The target is Cupin 2 conserved barrel domain-containing protein. Its site combines a short helix near the start of the chain with neighbouring loops and strands.

Target sequence: MSLPSMQKANLDVIPLDTHGKISKQTAELHGVAVTKVTFNPGARWSTDLRDYAGTSSCELPHVALVLSGTLAVRMDDGSEERFSKNDIMMLPPGHDAWCEGDQPAVFVEFSRGGEYYDDQKR

Starting binder, a nanobody: EVQLQESGGGLVQAGGSLRLSCAASGSISSIYIAGWYRQAPGKQREVVAVILTDGSAEYVDSVKGRFTISRDNAKNTVYLQMNSLKPEDTAVYYCNVRSVDNVLTDEWGKGTLVTVSS

Predicted starting complex, target first:
């Protein structure tokens, strides 16, 4: 069995996929999806993405690194946390999130590509 | 706020050349990142070429050596020189621009059709 070769992607060549004040750019590298997500000031998942997602709260688990700004997260149980530059987030399902402050909240999420949300399931 | 005007498409014989232009106007001080994307019938839109902030360019493998992206910062205009055209290059070509004024949003042109006959 051969190993995959090195792969490279530059997310700046990926056009923005924008829903309200939230945008994302995704590259897939050998089955791993890497998504840069931007919550512009005023962005909130429940306002900008809920109708697209079709659920009352965000049900995707997230492992992500915050590059800049501050993302505030509220879990369905009422707990809250804020994540800023160099924080790593592990967010279980059942949350809402928003950009706090005047700087965009920017983070990079890693997931297994089409196994979670391929085009045919959504 | 930003308007994009593409031009330069048309019908050309295989082996020929075209030059696409994308002029950005409106509320734009200068281009941050700009590129060309294409969509053939029944296919997803794909990247063709992007000129990055440092002036370097990225190309899809199928056009390397044949296409050259460039920009004129004084005119807020991006160009795609397309040489050695092949029927497989037939598509609607779209310009995408992010301005320095808001690097977290982009604008799309309406597209210009390139048809390469064999």
């Amino acid at each position: 069995m051969s190993l995959p070769s090195m792969q490279k992607a530059n997310l700046d060549v990926i056009p923005l996929d924008t829903h309200g004040k939230i945008s994302k750019q995704t590259a897939e590298l050998h089955g791993v999806a890497v998504t840069k997500v931007t919550f512009n000031p005023g962005a909130r998942w429940s306002t900008d993405l809920r109708d697209y997602a079709g659920t009352s709260s965000c049900e995707l688990p997230h492992v992500a690194l915050v590059l800049s700004g501050t993302l505030a997260v509220r879990m369905d149980d009422g707990s809250e946390e804020r994540f800023s530059k160099n924080d790593i987030m592990m967010l279980p399902p059942g949350h809402d999130a928003w950009c706090e402050g005047d700087q965009p909240a920017v983070f990079v999420e890693f997931s297994r590509g089409g196994e979670y949300y391929d085009d045919q399931k959504r | 706020e930003v308007q994009l005007q593409e031009s330069g498409g048309g019908l050309v014989q295989a082996g020929g050349s075209l030059r696409l232009s994308c002029a950005a106007s409106g509320s734009i001080s200068s281009i941050y990142i700009a590129g060309w994307y294409r969509q053939a019938p029944g296919k997803q839109r794909e990247v063709v070429a992007v000129i990055l902030t440092d002036g370097s360019a990225e190309y899809v493998d199928s056009v390397k050596g044949r296409f050259t992206i460039s920009r004129d910062n004084a005119k807020n205009t991006v160009y795609l020189q397309m040489n050695s055209l092949k029927p497989e290059d037939t598509a609607v070509y779209y310009c995408n621009v992010r301005s320095v004024d808001n690097v977290l949003t982009d604008e799309w042109g309406k597209g210009t059709l390139v048809t390469v006959s064999s």

All structures and binding outcomes here are computed, with nothing measured in an experiment. Numbering runs sequentially along each chain. Each variant is built on the working design, the best so far, and its mutations are kept only if it is predicted to bind better.

Q: Is R98H predicted to be affinity-enhancing, affinity-reducing or neutral?

A: Affinity-reducing. In the binder's CDR3, R98 forms a salt bridge with target D12 and rests against target L16. With histidine, no reliable binding arrangement emerges. Being shorter and mostly uncharged, it is probably a poor substitute.

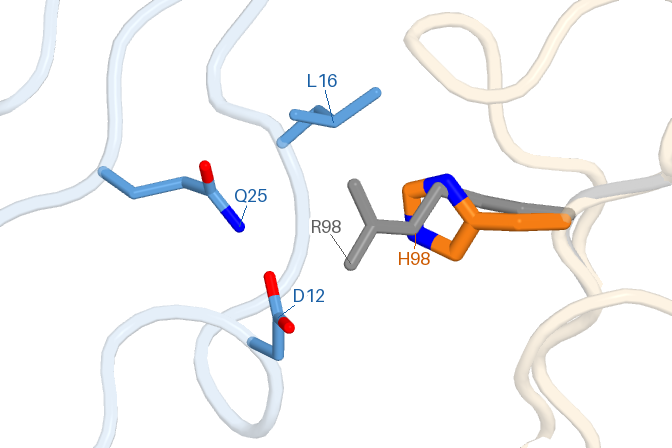
R98H overlaid on the earlier pose, with the old side chain gray, the new one orange, and target D12, L16 and Q25 blue. The close-ups each come from a single predicted structure, whose polar contacts are dashed; the discussion ignores those that don't recur across predictions.

Q: Is modelled binding worse or better with V50D, R98S, L104Y and D106I?

A: Worse. Beforehand, CDR2's V50 touches target V13, while in CDR3, R98 pairs with target D12, L104 lies against target T38, N40 and P104, and D106 hydrogen-bonds to the target's L16 backbone. The variant cannot be placed confidently. Lost polar contacts or a charge beside a hydrophobic residue could each contribute.

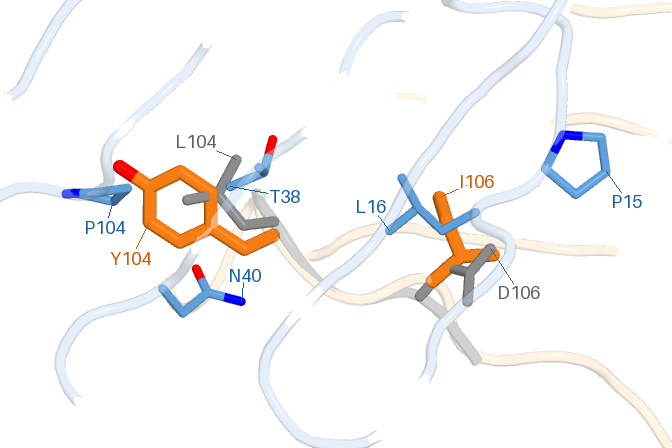
L104Y and D106I overlaid on the earlier pose, near target P15, L16, T38, N40 and P104.

Q: What's the predicted binding outcome of L52M, N96S and T105D?

A: A reduction. CDR2's L52 only grazes target N10 and D12, and CDR3's N96 and T105 brush target P15 and L16, respectively. The new arrangement is uncertain, and such faint contacts do not explain the loss.

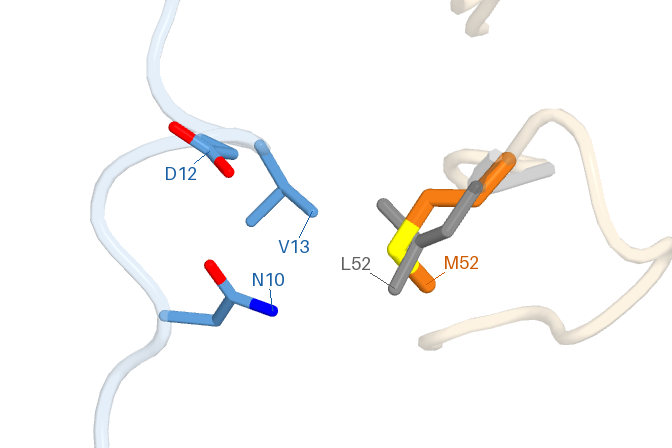
L52M beside target N10, D12 and V13.

Q: Which tag fits the prediction for I33P, V50L, L104Q and D106W: better, worse or tie?

A: Worse. CDR1's I33 sits against target D12, and the other three positions also contact the target. No dependable pose results. Proline may distort CDR1, or tryptophan may crowd target L16, but these effects cannot be separated.

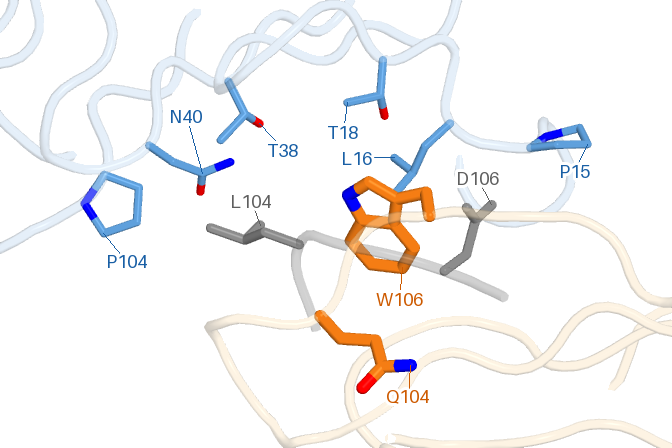
L104Q and D106W overlaid on the earlier pose, near target P15, L16, T38, N40 and P104.

Q: May I ask whether D106I alone is good or bad news for binding?

A: It's predicted to be bad news. Binder D106 touches target L16 and hydrogen-bonds to its backbone. Isoleucine's placement is unclear, but its side chain cannot make that bond, a likely reason for the decline.

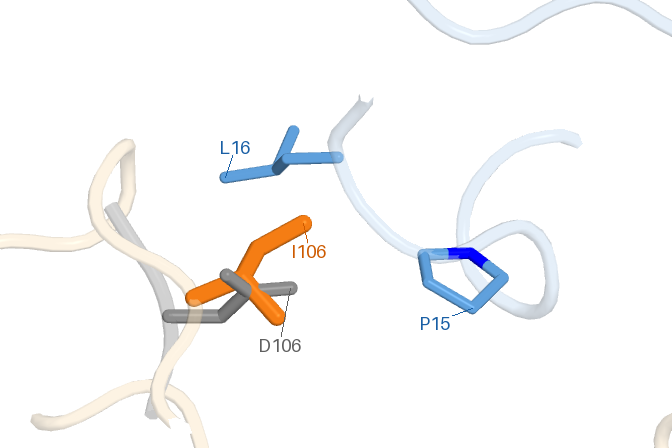
D106I overlaid on the earlier pose, beside target P15 and L16.

Q: In computed binding, is L104A an improvement or a regression over the working design?

A: An improvement, so L104A is kept. The CDR3 alanine retains leucine's contacts with target T38 and N40, gives up target P104, and hydrogen-bonds through its own backbone to target T18. A smaller side chain may let the loop settle more comfortably.

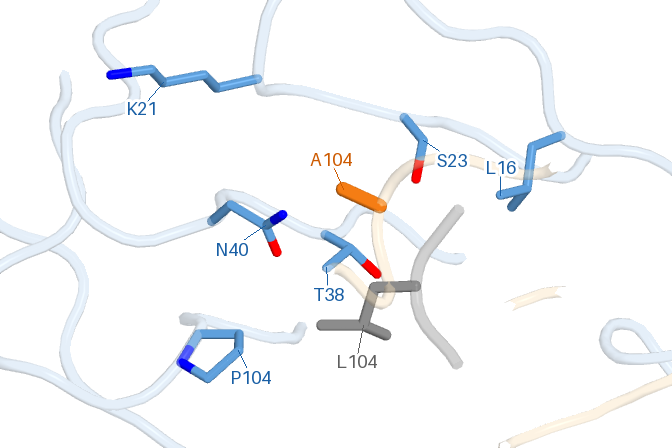
L104A among target L16, T38, N40 and P104.

Q: Would you classify V103T as affinity-enhancing, affinity-reducing or neutral?

A: Strongly affinity-reducing, by prediction. CDR3's V103 leans on target P104, and the variant has no trustworthy pose. Threonine swaps a methyl group for a hydroxyl, which may spoil that nonpolar contact in this version of the loop.

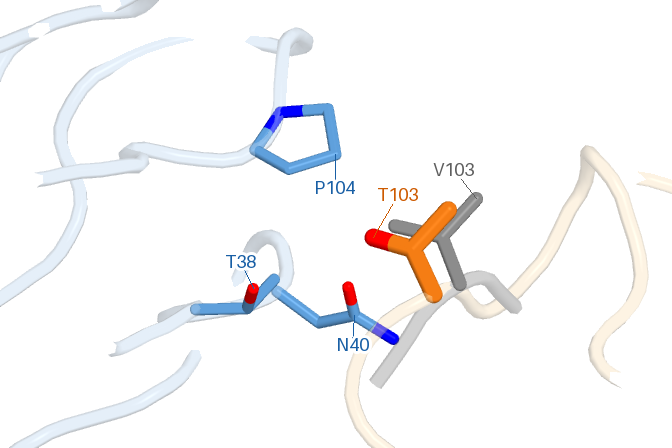
V103T overlaid on the earlier pose, near target T38, N40 and P104.

Q: Is binding expected to be worse or better with S30D, I33A and D106E?

A: Far worse. In CDR1, S30 has no lasting target contact and I33 touches target D12, while CDR3's D106 holds the target's L16 backbone. The new contacts are unresolved. Alanine may remove useful packing, though no single mutation can be blamed.

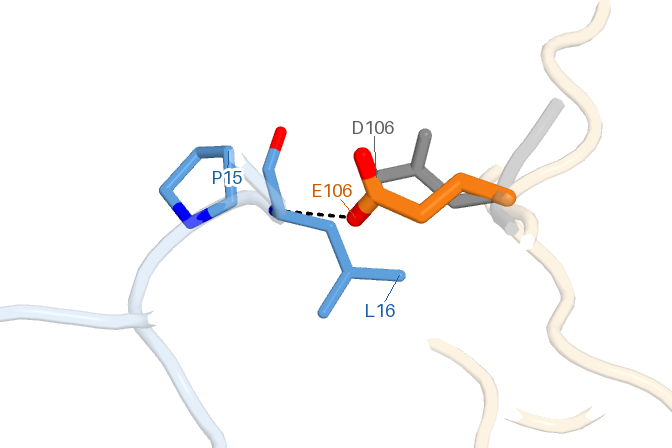
D106E beside target P15 and L16.

Q: What's the modelled binding outcome of I33V, N102G, V103T and D106E?

A: An improvement, and all four join the working design. CDR1's V33 still touches target D12. In CDR3, G102 loses asparagine's hydrogen bond to target N40, and T103 rests on that same target residue instead of target P104. Binder E106 keeps the contact and backbone bond with target L16 and also reaches target P15.

Elsewhere, binder V47 meets target V13, binder R98 gains hydrogen bonds to the target backbone at D12 and I14, and binder A104 stops packing against target T38 and N40. Both V103T and D106E appear in earlier losing variants, so their effects may depend on the surrounding sequence.

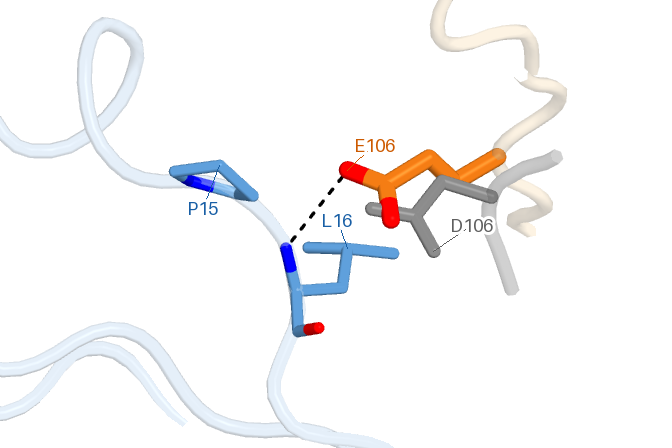
D106E with target P15 and L16.

Q: Does the prediction tag L52I, G102H and A104Y as better, worse or a tie?

A: Worse, by a wide margin. In the working design, L52 touches target N10, G102 skims target P41 and D102 to P104, and the A104 backbone bonds to target N40. The variant finds no convincing fit, perhaps because two bulky rings crowd CDR3.

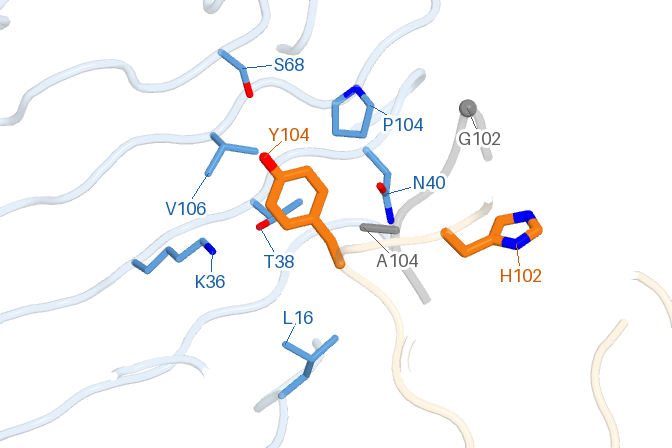
A104Y and G102H overlaid on the earlier pose, near target L16, T38, N40 and P104.

Q: Would E106D be good or bad news for predicted binding?

A: Very bad news. This reversal isolates binder E106, which lies against target P15 and L16 and bonds to the latter's backbone. Aspartate keeps the charge but leaves the pose uncertain, suggesting that the present loop needs glutamate's extra reach.

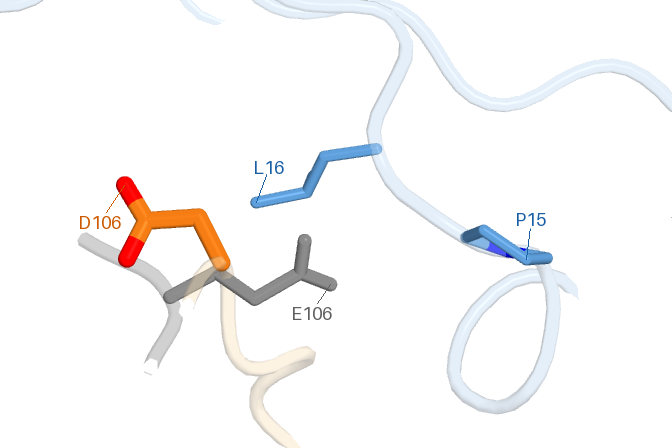
E106D beside target P15 and L16.

Q: In modelled binding, is G102N an improvement or a regression?

A: A regression. Where glycine only skims the surface, the CDR3 asparagine hydrogen-bonds to target Q103. That added contact does not explain the decline; glycine's backbone freedom may be worth more.

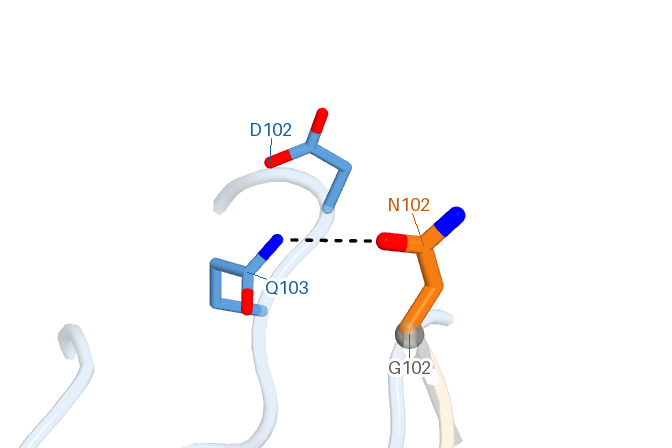
G102N beside target D102 and Q103.

Q: Is R98Y expected to enhance affinity, reduce it or leave it unchanged?

A: Reduce it, sharply. Binder R98 bonds to the target backbone at D12 and I14 and touches target L16. Tyrosine yields no reliable pose, probably because its rigid ring and lone hydroxyl cannot reproduce arginine's hydrogen bonding.

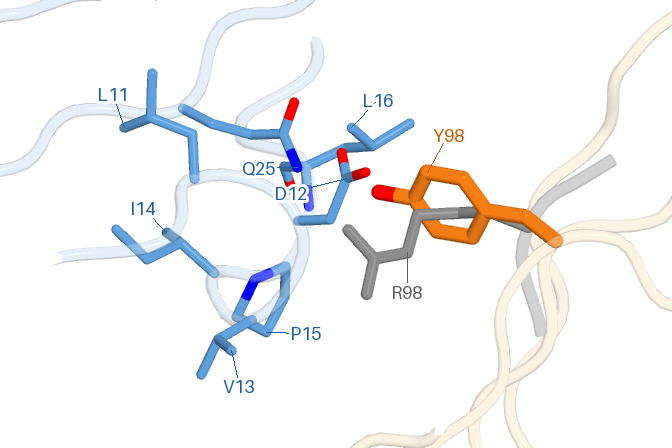
R98Y overlaid on the earlier pose, near target D12, I14, L16 and Q25.

Q: Is computed binding worse or better with G102M?

A: Worse. Methionine replaces glycine's glancing contacts with packing against target D102. As with asparagine, extra contact brings no benefit, which again suggests that this CDR3 position suits a residue without a side chain.

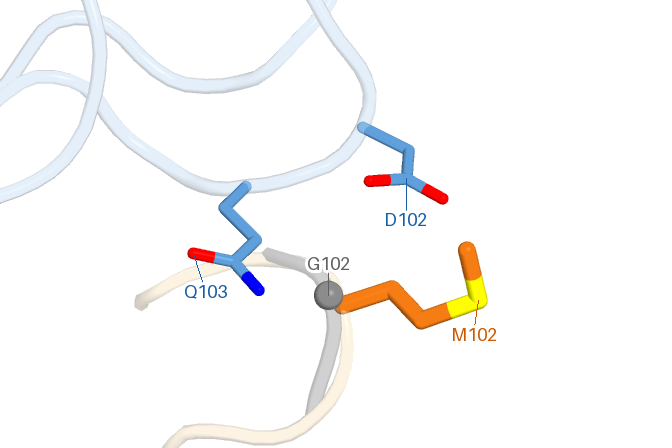
G102M beside target D102 and Q103.

Q: What's the expected binding outcome of L52G, E58D, A104P and E106K?

A: A large reduction. In CDR2, L52 touches target N10, and E58 forms a salt bridge with target K8 while touching target V13. In CDR3, A104 and E106 hydrogen-bond to target N40 and L16, respectively. The variant's placement is doubtful. Shortened side chains, proline's constrained backbone and the reversed charge are all plausible causes.

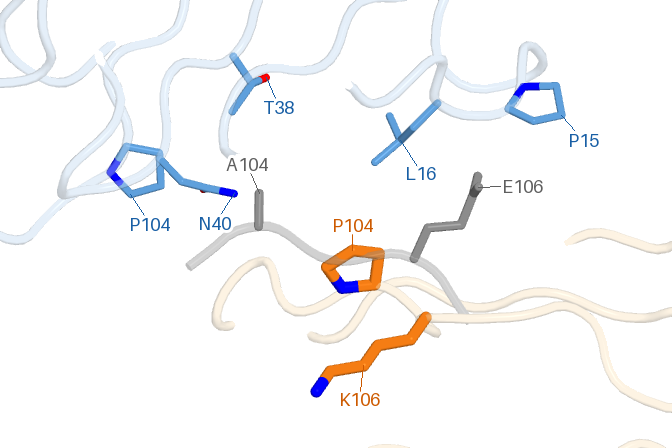
A104P and E106K overlaid on the earlier pose, near target P15, L16, T38, N40 and P104.

Q: In predicted binding, is the variant with V100E, T103I and A104V an improvement or a regression?

A: An improvement, and all three CDR3 mutations are kept. Binder E100 only brushes target P104, which the old valine rests on. Binder I103 adds target P41 to its contact with target N40, and binder V104 keeps its backbone bond to target N40 while meeting target T38 and P104. Binder R98 also gains packing against target D12. Fuller nonpolar contact may explain the gain, but no mutation is isolated.

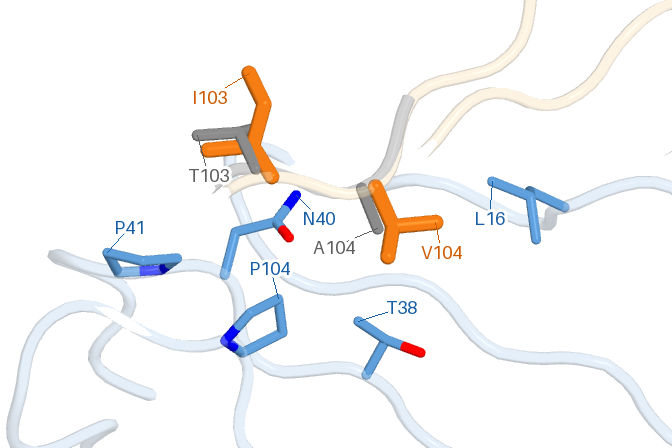
A104V and T103I among target L16, T38, N40, P41 and P104.

This last variant is the best overall, differing from the start by I33V, V100E, N102G, V103I, L104V and D106E. It is predicted to bind far better than the starting design, with moderate confidence in the modelled interface.

Final sequence: EVQLQESGGGLVQAGGSLRLSCAASGSISSIYVAGWYRQAPGKQREVVAVILTDGSAEYVDSVKGRFTISRDNAKNTVYLQMNSLKPEDTAVYYCNVRSEDGIVTEEWGKGTLVTVSS

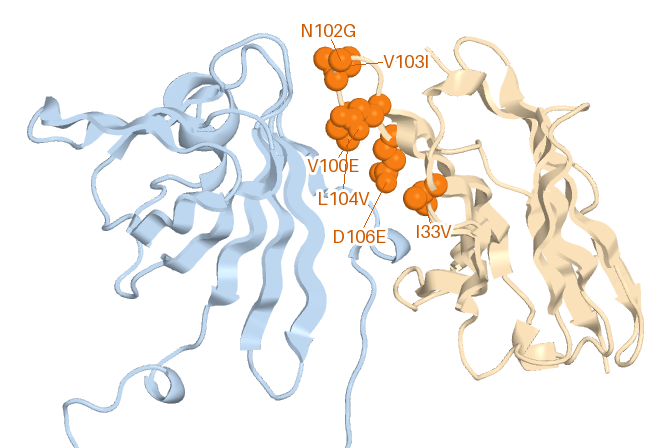
The whole final complex, with the target pale blue, the binder pale orange, and side chains that differ from the start as orange spheres.

The predictions favor a binder that hydrogen-bonds to the target's backbone between D12 and L16, using arginine at binder position 98 and glutamate at 106. Single mutations support both choices. Around them, framework Y37 bonds to the target's V13 backbone and joins binder W108 against target P15. Binder V47 and V50 cover target V13, while binder V33, L52 and E58 meet target D12, N10 and K8, respectively.

Within CDR3, the predictions favor glycine at 102 and, less certainly, modest branched hydrophobic side chains at 103 and 104, facing target T38, N40, P41 and P104. They disfavor histidine or tyrosine at binder position 98, isoleucine at 106 and, once the loop is remodelled, aspartate at 106 or an added side chain at 102. Tyrosine, glutamine and proline at binder position 104 also merit caution, although they appear only in losing combinations and are never tested alone.